A minibinder against an alphaproteobacterial thioesterase domain

The starting design is a 63-residue helical minibinder that lays its first helix across a mostly loop-built surface of a thioesterase domain-containing protein from Alphaproteobacteria. All structures here are computed models, and the binding outcomes are predictions drawn from them, not measurements.

Target sequence: MVMLKTETSIPSWVPEGYRKLGWHAGFDVLIGPMYYKKDEDGNFKFITKILDKHLNANGVAHGGFSMTLTDIFFGTLAFVASGKKLTSTVSLNCNFVSPGLQDEIIECDAKVTRTTRSMVFIDGNLISKDKVIVSASGIWKILNQ

Starting binder: MSDAELDLLDLVDYAKAYKAFASQSPGIARGYKKAMKEVNKILKELGFKNIDEFLEWVKKEEQ

Modelled complex:
Amino acid sequence: MVMLKTETSIPSWVPEGYRKLGWHAGFDVLIGPMYYKKDEDGNFKFITKILDKHLNANGVAHGGFSMTLTDIFFGTLAFVASGKKLTSTVSLNCNFVSPGLQDEIIECDAKVTRTTRSMVFIDGNLISKDKVIVSASGIWKILNQ
Amino acid sequence: MSDAELDLLDLVDYAKAYKAFASQSPGIARGYKKAMKEVNKILKELGFKNIDEFLEWVKKEEQ
């Protein structure tokens, strides 16, 4: 039985092949929904839409929301890069380059630049079409197992 | 594989990661318990007896 056909639960703006991102608990539920797809090269693509609940008092995407998206998307890359081990954010630097507007689609263009025995280094951007909303870099600690 | 089977596989991966560190951190132990509650709920909904049955089924499907 396929109780999970979710076309009605996945908004029509989400392109084909995307699935709901991961773990829906706590803060991720408040920030979400978010979606991901693994492309043909094995790279992750992440996508979300800026909703009314994400806006600050000026009517644009809250900086805290944008930073949280970055932490979630980059953290997912760190989890995968570590061999699916728990990681903890050590450092996340975000430059808020342009305002995100309600209803804009945000994509993540990021890559793991280095993985050591205990750390994952990631650089990337959150983008809407050609507009860079966040330019970011960060470091994740791989938790000892 | 259906979307919920794929979601369950992801959730099982996260639960394993929590388990590996749970004995050393109460916060991660709580995370593990929460993840397993959700895993068991979805397993029952999909008709699998346990995680091992599900993972064995996944292995056969990937052939």

Along that helix, the binder's Asp7 and Asp10 pair with target Arg19, and its Asp13 with target Lys84. Binder Leu11, Tyr14, Ala17 and Tyr18 cover the target's Trp23, Phe79 and Leu86, while the second helix also reaches Trp23 and Leu86. Each mutant is compared with its parent, the best design so far.

We begin with alanine 35 to valine, in the second helix, where the alanine rests on target Trp23. The valine form is predicted to grip the target far less tightly. No reliable pose emerges, so contacts cannot explain the loss; perhaps this parent cannot accommodate the branched side chain.

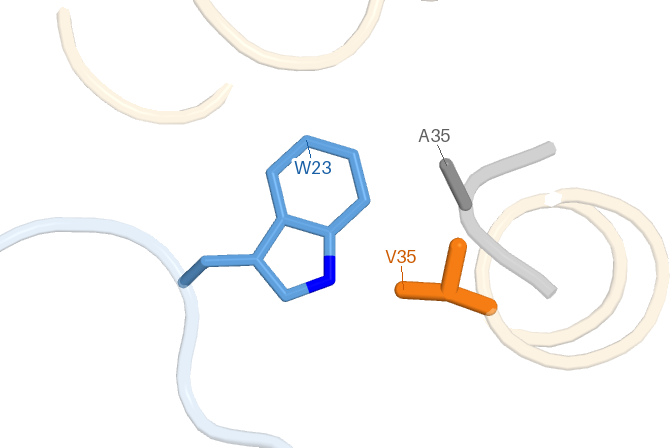
Alanine 35 to valine, laid onto the parent's pose by target Trp23, with the old side chain gray, the new one orange and target residues blue. In every panel, a dashed line is a polar contact in that particular model; a bond that most other predictions lack is treated as absent in the text.

Next is alanine 20 to glutamate, at a first-helix position that only grazes target Gln145. The sequence containing glutamate is expected to bind more loosely. Its placement is uncertain, and I can only suggest that a long, charged side chain suits this edge poorly.

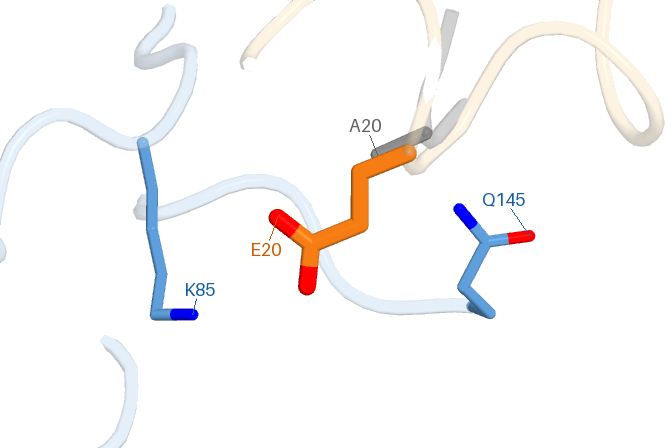
Alanine 20 to glutamate, with target Lys85 and Gln145.

Glycine 31 to tyrosine alters a second-helix residue that just brushes target Trp23. The binder with tyrosine is a stronger predicted hit and becomes the parent. The ring packs on target Ala25, probably adding buried surface, and replacing a flexible glycine may also steady the helix.

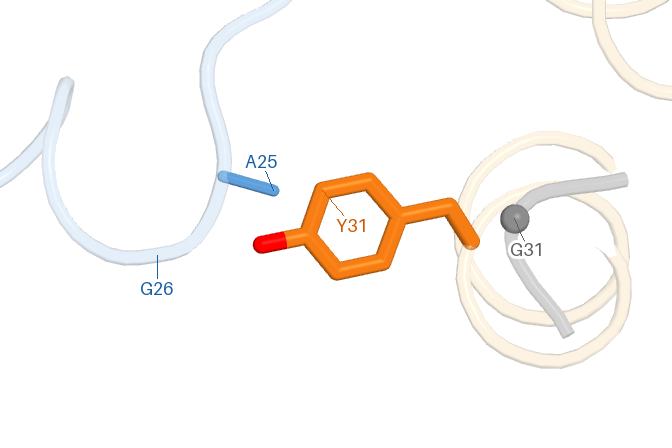
Glycine 31 to tyrosine, with target Ala25 and Gly26.

Alanine 17 to isoleucine changes a first-helix methyl group that sits against target Phe79 and Leu86. With isoleucine, the binder may well bind far less avidly. The model finds no convincing pose, and I suspect that this spot, though hydrophobic, is too shallow for the larger residue.

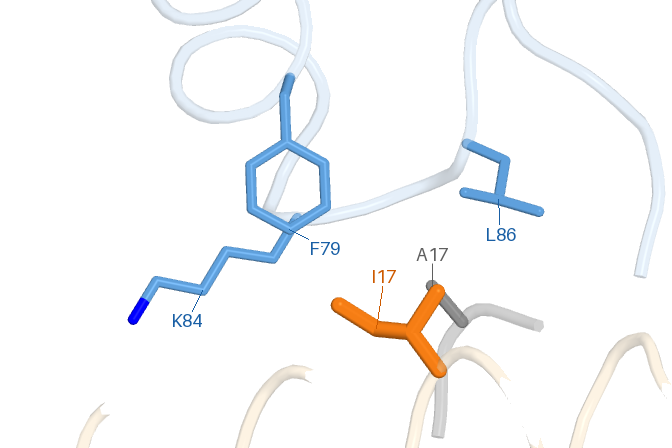
Alanine 17 to isoleucine, with target Phe79, Lys84 and Leu86.

Serine 2 to proline falls in the binder's N-terminal loop, which has no lasting target contact. Against the parent, this mutant is predicted to be far worse. It yields no dependable pose, and the contacts offer no explanation, though proline's restricted backbone could disturb the start of the helix.

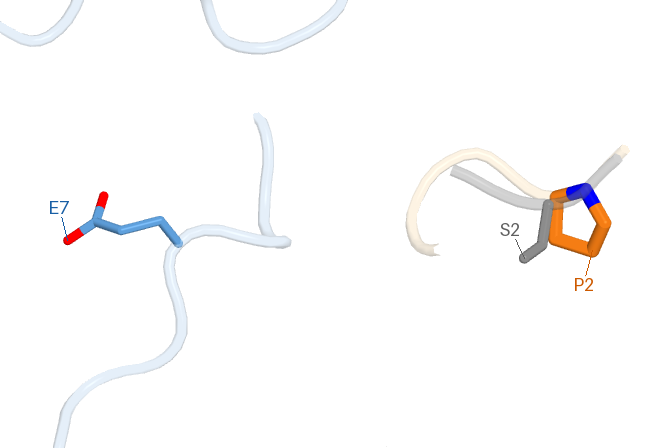
Serine 2 to proline, with target Glu7.

Aspartate 10 to asparagine neutralizes a first-helix residue that forms a salt bridge with target Arg19 and a hydrogen bond with Tyr36, on a target strand. The asparagine form grips less tightly in the prediction. The hydrogen bond survives, but the salt bridge goes, the pose shifts and binder Tyr14 loses its packing on target Trp23. Since the shapes are nearly identical, charge is the likely difference.

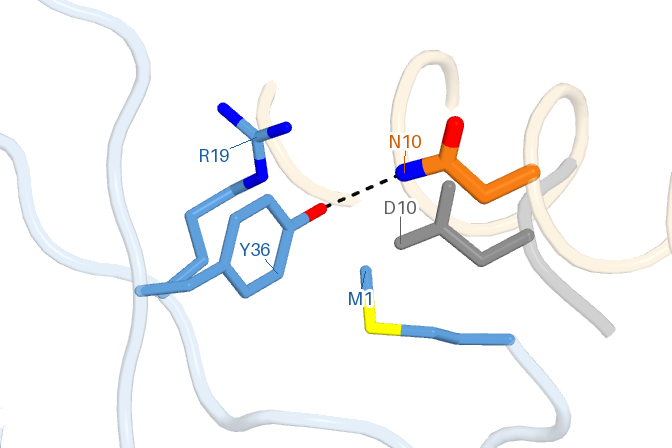
Aspartate 10 to asparagine, with target Met1, Arg19 and Tyr36.

Aspartate 10 to serine puts a shorter side chain at the same link to target Arg19 and Tyr36. The sequence containing serine is modelled as binding more loosely. Serine makes neither interaction and merely skims target Gly22 and Trp23, apparently lacking both the charge and the reach.

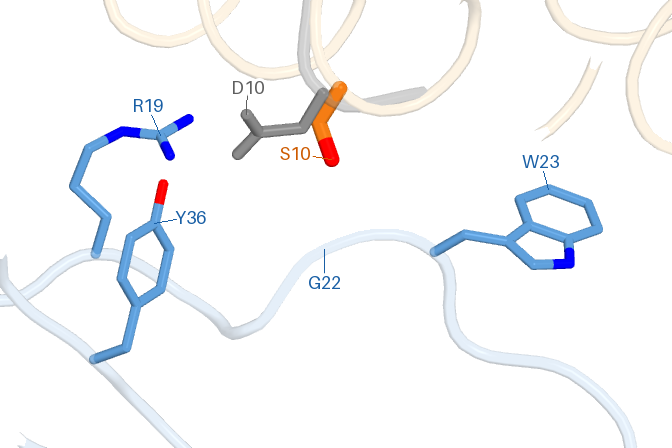
Aspartate 10 to serine, with target Arg19, Gly22, Trp23 and Tyr36.

Alanine 17 to histidine brings a polar ring to the contact with target Phe79 and Leu86. This binder is a far weaker predicted hit than the parent. It has no settled pose, and crowding could account for that as it could for isoleucine.

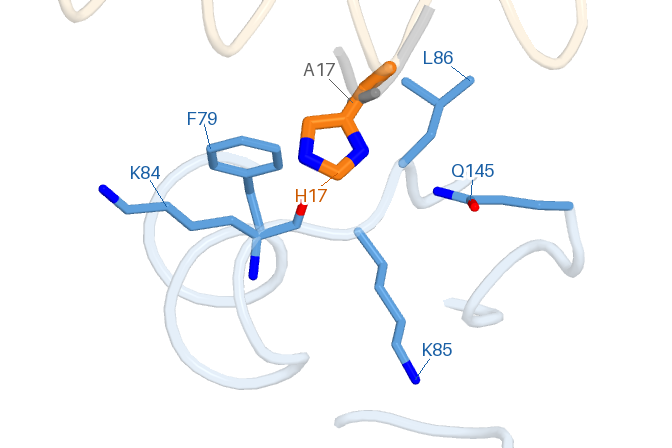
Alanine 17 to histidine, with target Phe79, Lys84, Lys85 and Leu86.

Tyrosine 14 to threonine replaces a first-helix ring that packs on both Trp23, in a target loop, and Phe79, in a target helix. With threonine, the binder is expected to bind far less avidly. No trustworthy pose remains, presumably because so short a residue cannot span the two aromatics.

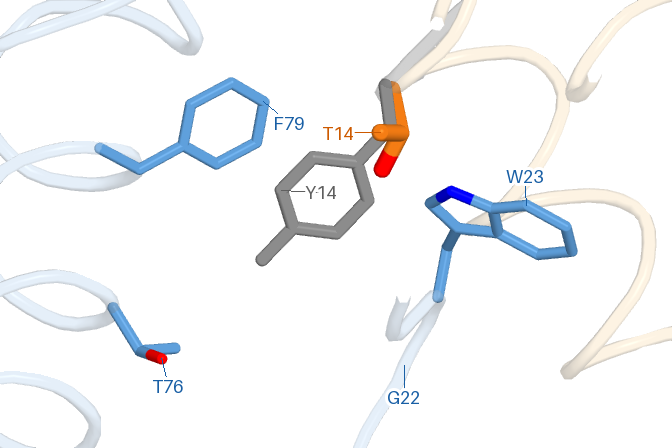
Tyrosine 14 to threonine, laid onto the parent's pose, with target Gly22, Trp23, Thr76 and Phe79.

Alanine 17 to valine is a more modest enlargement against target Phe79 and Leu86. Relative to the parent, the computed result is far worse. Again the binder cannot be placed with confidence, suggesting that even two extra carbons are too many.

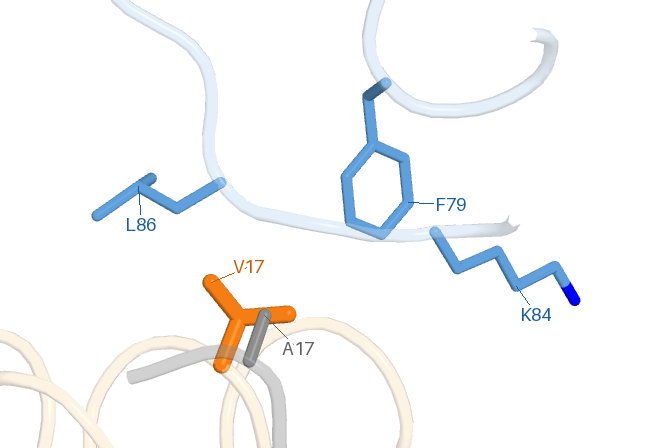
Alanine 17 to valine, with target Phe79, Lys84 and Leu86.

Serine 2 to asparagine revisits the loop residue with no regular target partner. The asparagine form is predicted to grip about as tightly as the parent and is not kept. It makes no stable contact either, so a small polar swap seems harmless here.

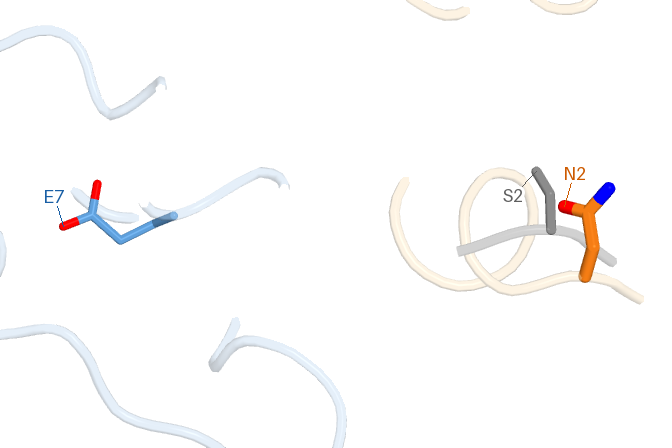
Serine 2 to asparagine, with target Glu7.

Aspartate 10 to tyrosine puts an aromatic ring where the carboxylate meets target Arg19 and Tyr36. The sequence containing tyrosine is predicted to bind much more loosely. There is no clear pose; the mutation removes the charge, as asparagine and serine do, and its bulk probably compounds the loss.

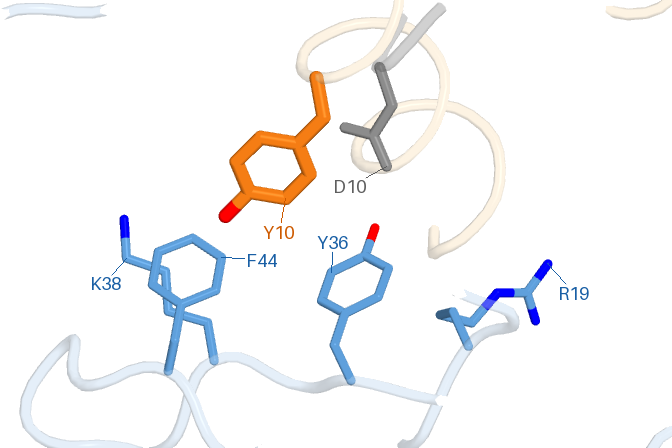
Aspartate 10 to tyrosine, with target Arg19, Tyr36, Lys38 and Phe44.

Alanine 17 to leucine offers target Phe79 and Leu86 a helix-friendly hydrophobe in place of the methyl. The binder with leucine is a much weaker hit in the models. It too lacks a reliable pose. Leucine does not branch next to the backbone as valine and isoleucine do, so size is the likeliest common problem.

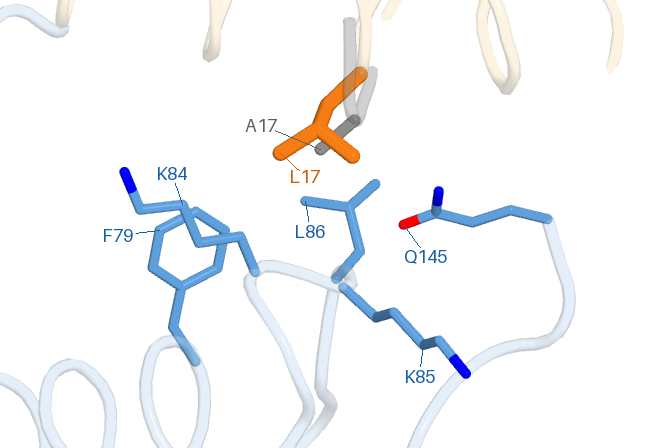
Alanine 17 to leucine, with target Phe79, Lys84, Leu86 and Gln145.

Phenylalanine 21 to valine shrinks a first-helix residue that, in this parent, lies against target Leu86, Leu143, Asn144 and Gln145. With valine, the binder may well bind far more avidly, and this mutant becomes the parent. Valine still packs on Leu86, Leu143 and Asn144, and binder Ala17 gains target Lys85. My reading is that the ring holds the helix slightly away and the smaller residue lets it settle.

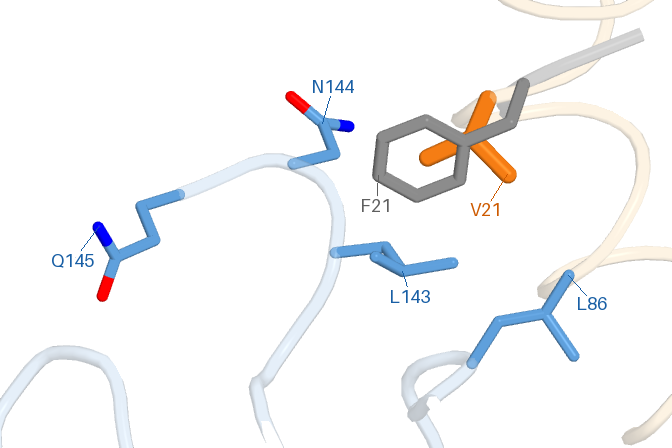
Phenylalanine 21 to valine, with target Leu86, Leu143, Asn144 and Gln145.

Aspartate 7 to asparagine comes together with lysine 34 to phenylalanine. The aspartate forms a salt bridge with target Arg19, while the lysine, in the second helix, hardly reaches target Trp23. Predicted binding is about equivalent, and the parent stays. Asn7 hydrogen bonds to Arg19, and Phe34 packs on target Met1. The pose shifts, bringing binder Asp3 onto Arg19 and taking binder Glu38 off Trp23. Gains and losses may cancel, but the mutations cannot be judged separately.

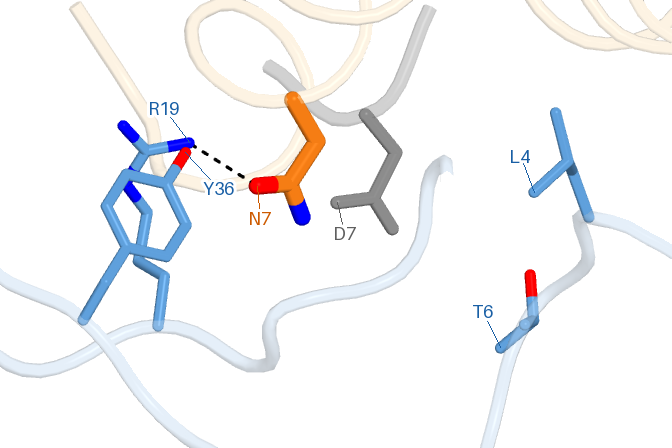
Aspartate 7 to asparagine, with target Leu4, Thr6, Arg19 and Tyr36.

Leucine 6 to histidine changes a first-helix residue that packs on target Arg19 and makes a backbone hydrogen bond with it. The histidine form is expected to grip less tightly. It still packs there but loses the hydrogen bond, perhaps because the polar ring seats differently against the arginine.

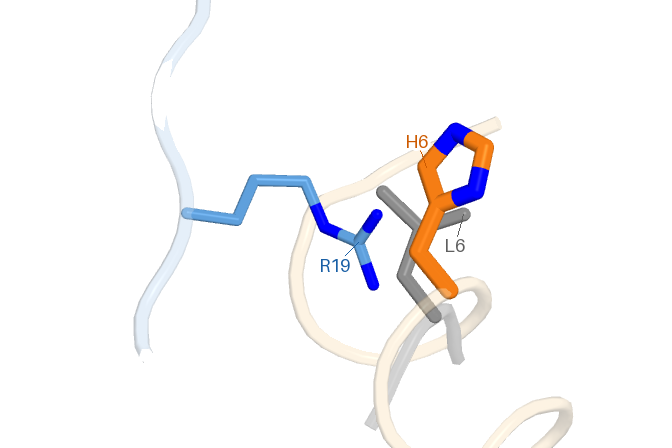
Leucine 6 to histidine, with target Arg19.

Tyrosine 31 to methionine is paired with alanine 35 to valine. In the parent, the tyrosine rests on target Ala25 and the alanine only skims target Trp23. The sequence containing both is predicted to bind more tightly and becomes the parent. Met31 packs on target Trp23 and His24, and Val35 on Trp23, while the pose shifts and binder Glu38 leaves that ring. Hydrophobic cover of the tryptophan is the likely gain, though neither mutation can be credited alone. The same valine fares badly in the starting design, so its effect seems to depend on its surroundings, which now differ at positions 21 and 31.

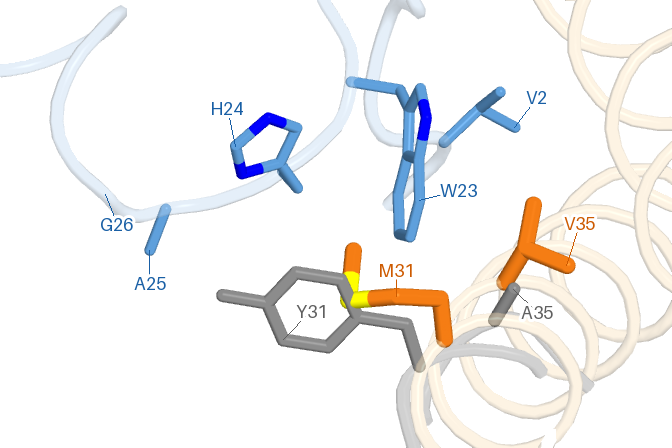
Tyrosine 31 to methionine and alanine 35 to valine, with target Trp23, His24 and Ala25.

Leucine 6 to phenylalanine accompanies aspartate 13 to methionine, both in the first helix. The leucine has its packing and backbone hydrogen bond at target Arg19, and the aspartate packs and forms a salt bridge with target Lys84. This binder is a weaker predicted hit than the parent. Phe6 preserves the leucine's contacts, whereas Met13 packs on target Phe79 and Lys84 without the salt bridge, and binder Ala17 loses target Lys85. The missing charge pair is a plausible cause, but the mutations are not separated.

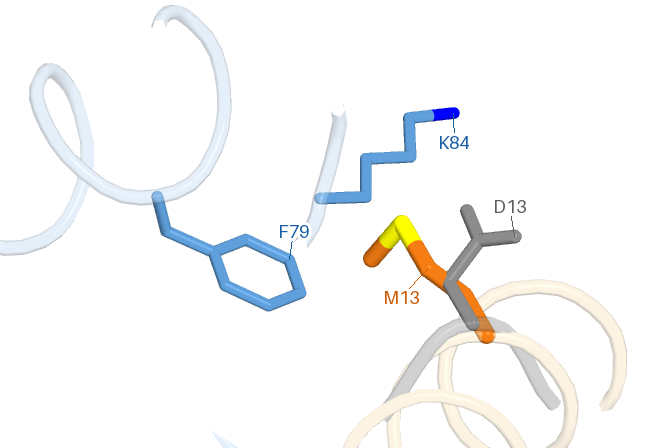
Aspartate 13 to methionine, with target Phe79 and Lys84.

The best design therefore carries phenylalanine 21 to valine, glycine 31 to methionine (by way of tyrosine) and alanine 35 to valine. It is predicted to bind far better than the start, with a confidently modelled interface in which binder Gln24 also hydrogen bonds to the backbone of target Asn144.

Final binder: MSDAELDLLDLVDYAKAYKAVASQSPGIARMYKKVMKEVNKILKELGFKNIDEFLEWVKKEEQ

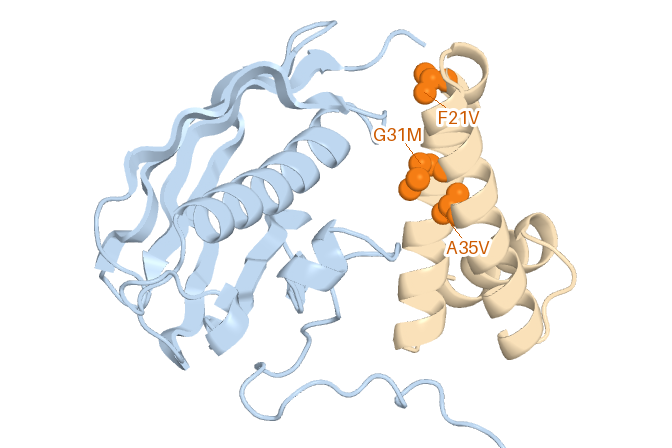
The final complex, with the target pale blue, the binder pale orange and side chains that differ from the start as orange spheres.

For this target, the predictions favor a close-fitting hydrophobic face flanked by acidic residues. The binder does best with aromatic Tyr14 spanning target Trp23 and Phe79, tiny Ala17 against target Phe79 and Leu86, and compact Val21 by target Leu86 and Leu143. Its Met31 and Val35, taken together, join Leu11 and Tyr18 around target Trp23. Binder Asp10 should keep its charge for target Arg19, with Leu6 alongside, and Asp13 is probably worth keeping for target Lys84. The models disfavor enlarging binder position 17, shrinking 14 or neutralizing 10, as well as glutamate at 20, histidine at 6 and proline at 2.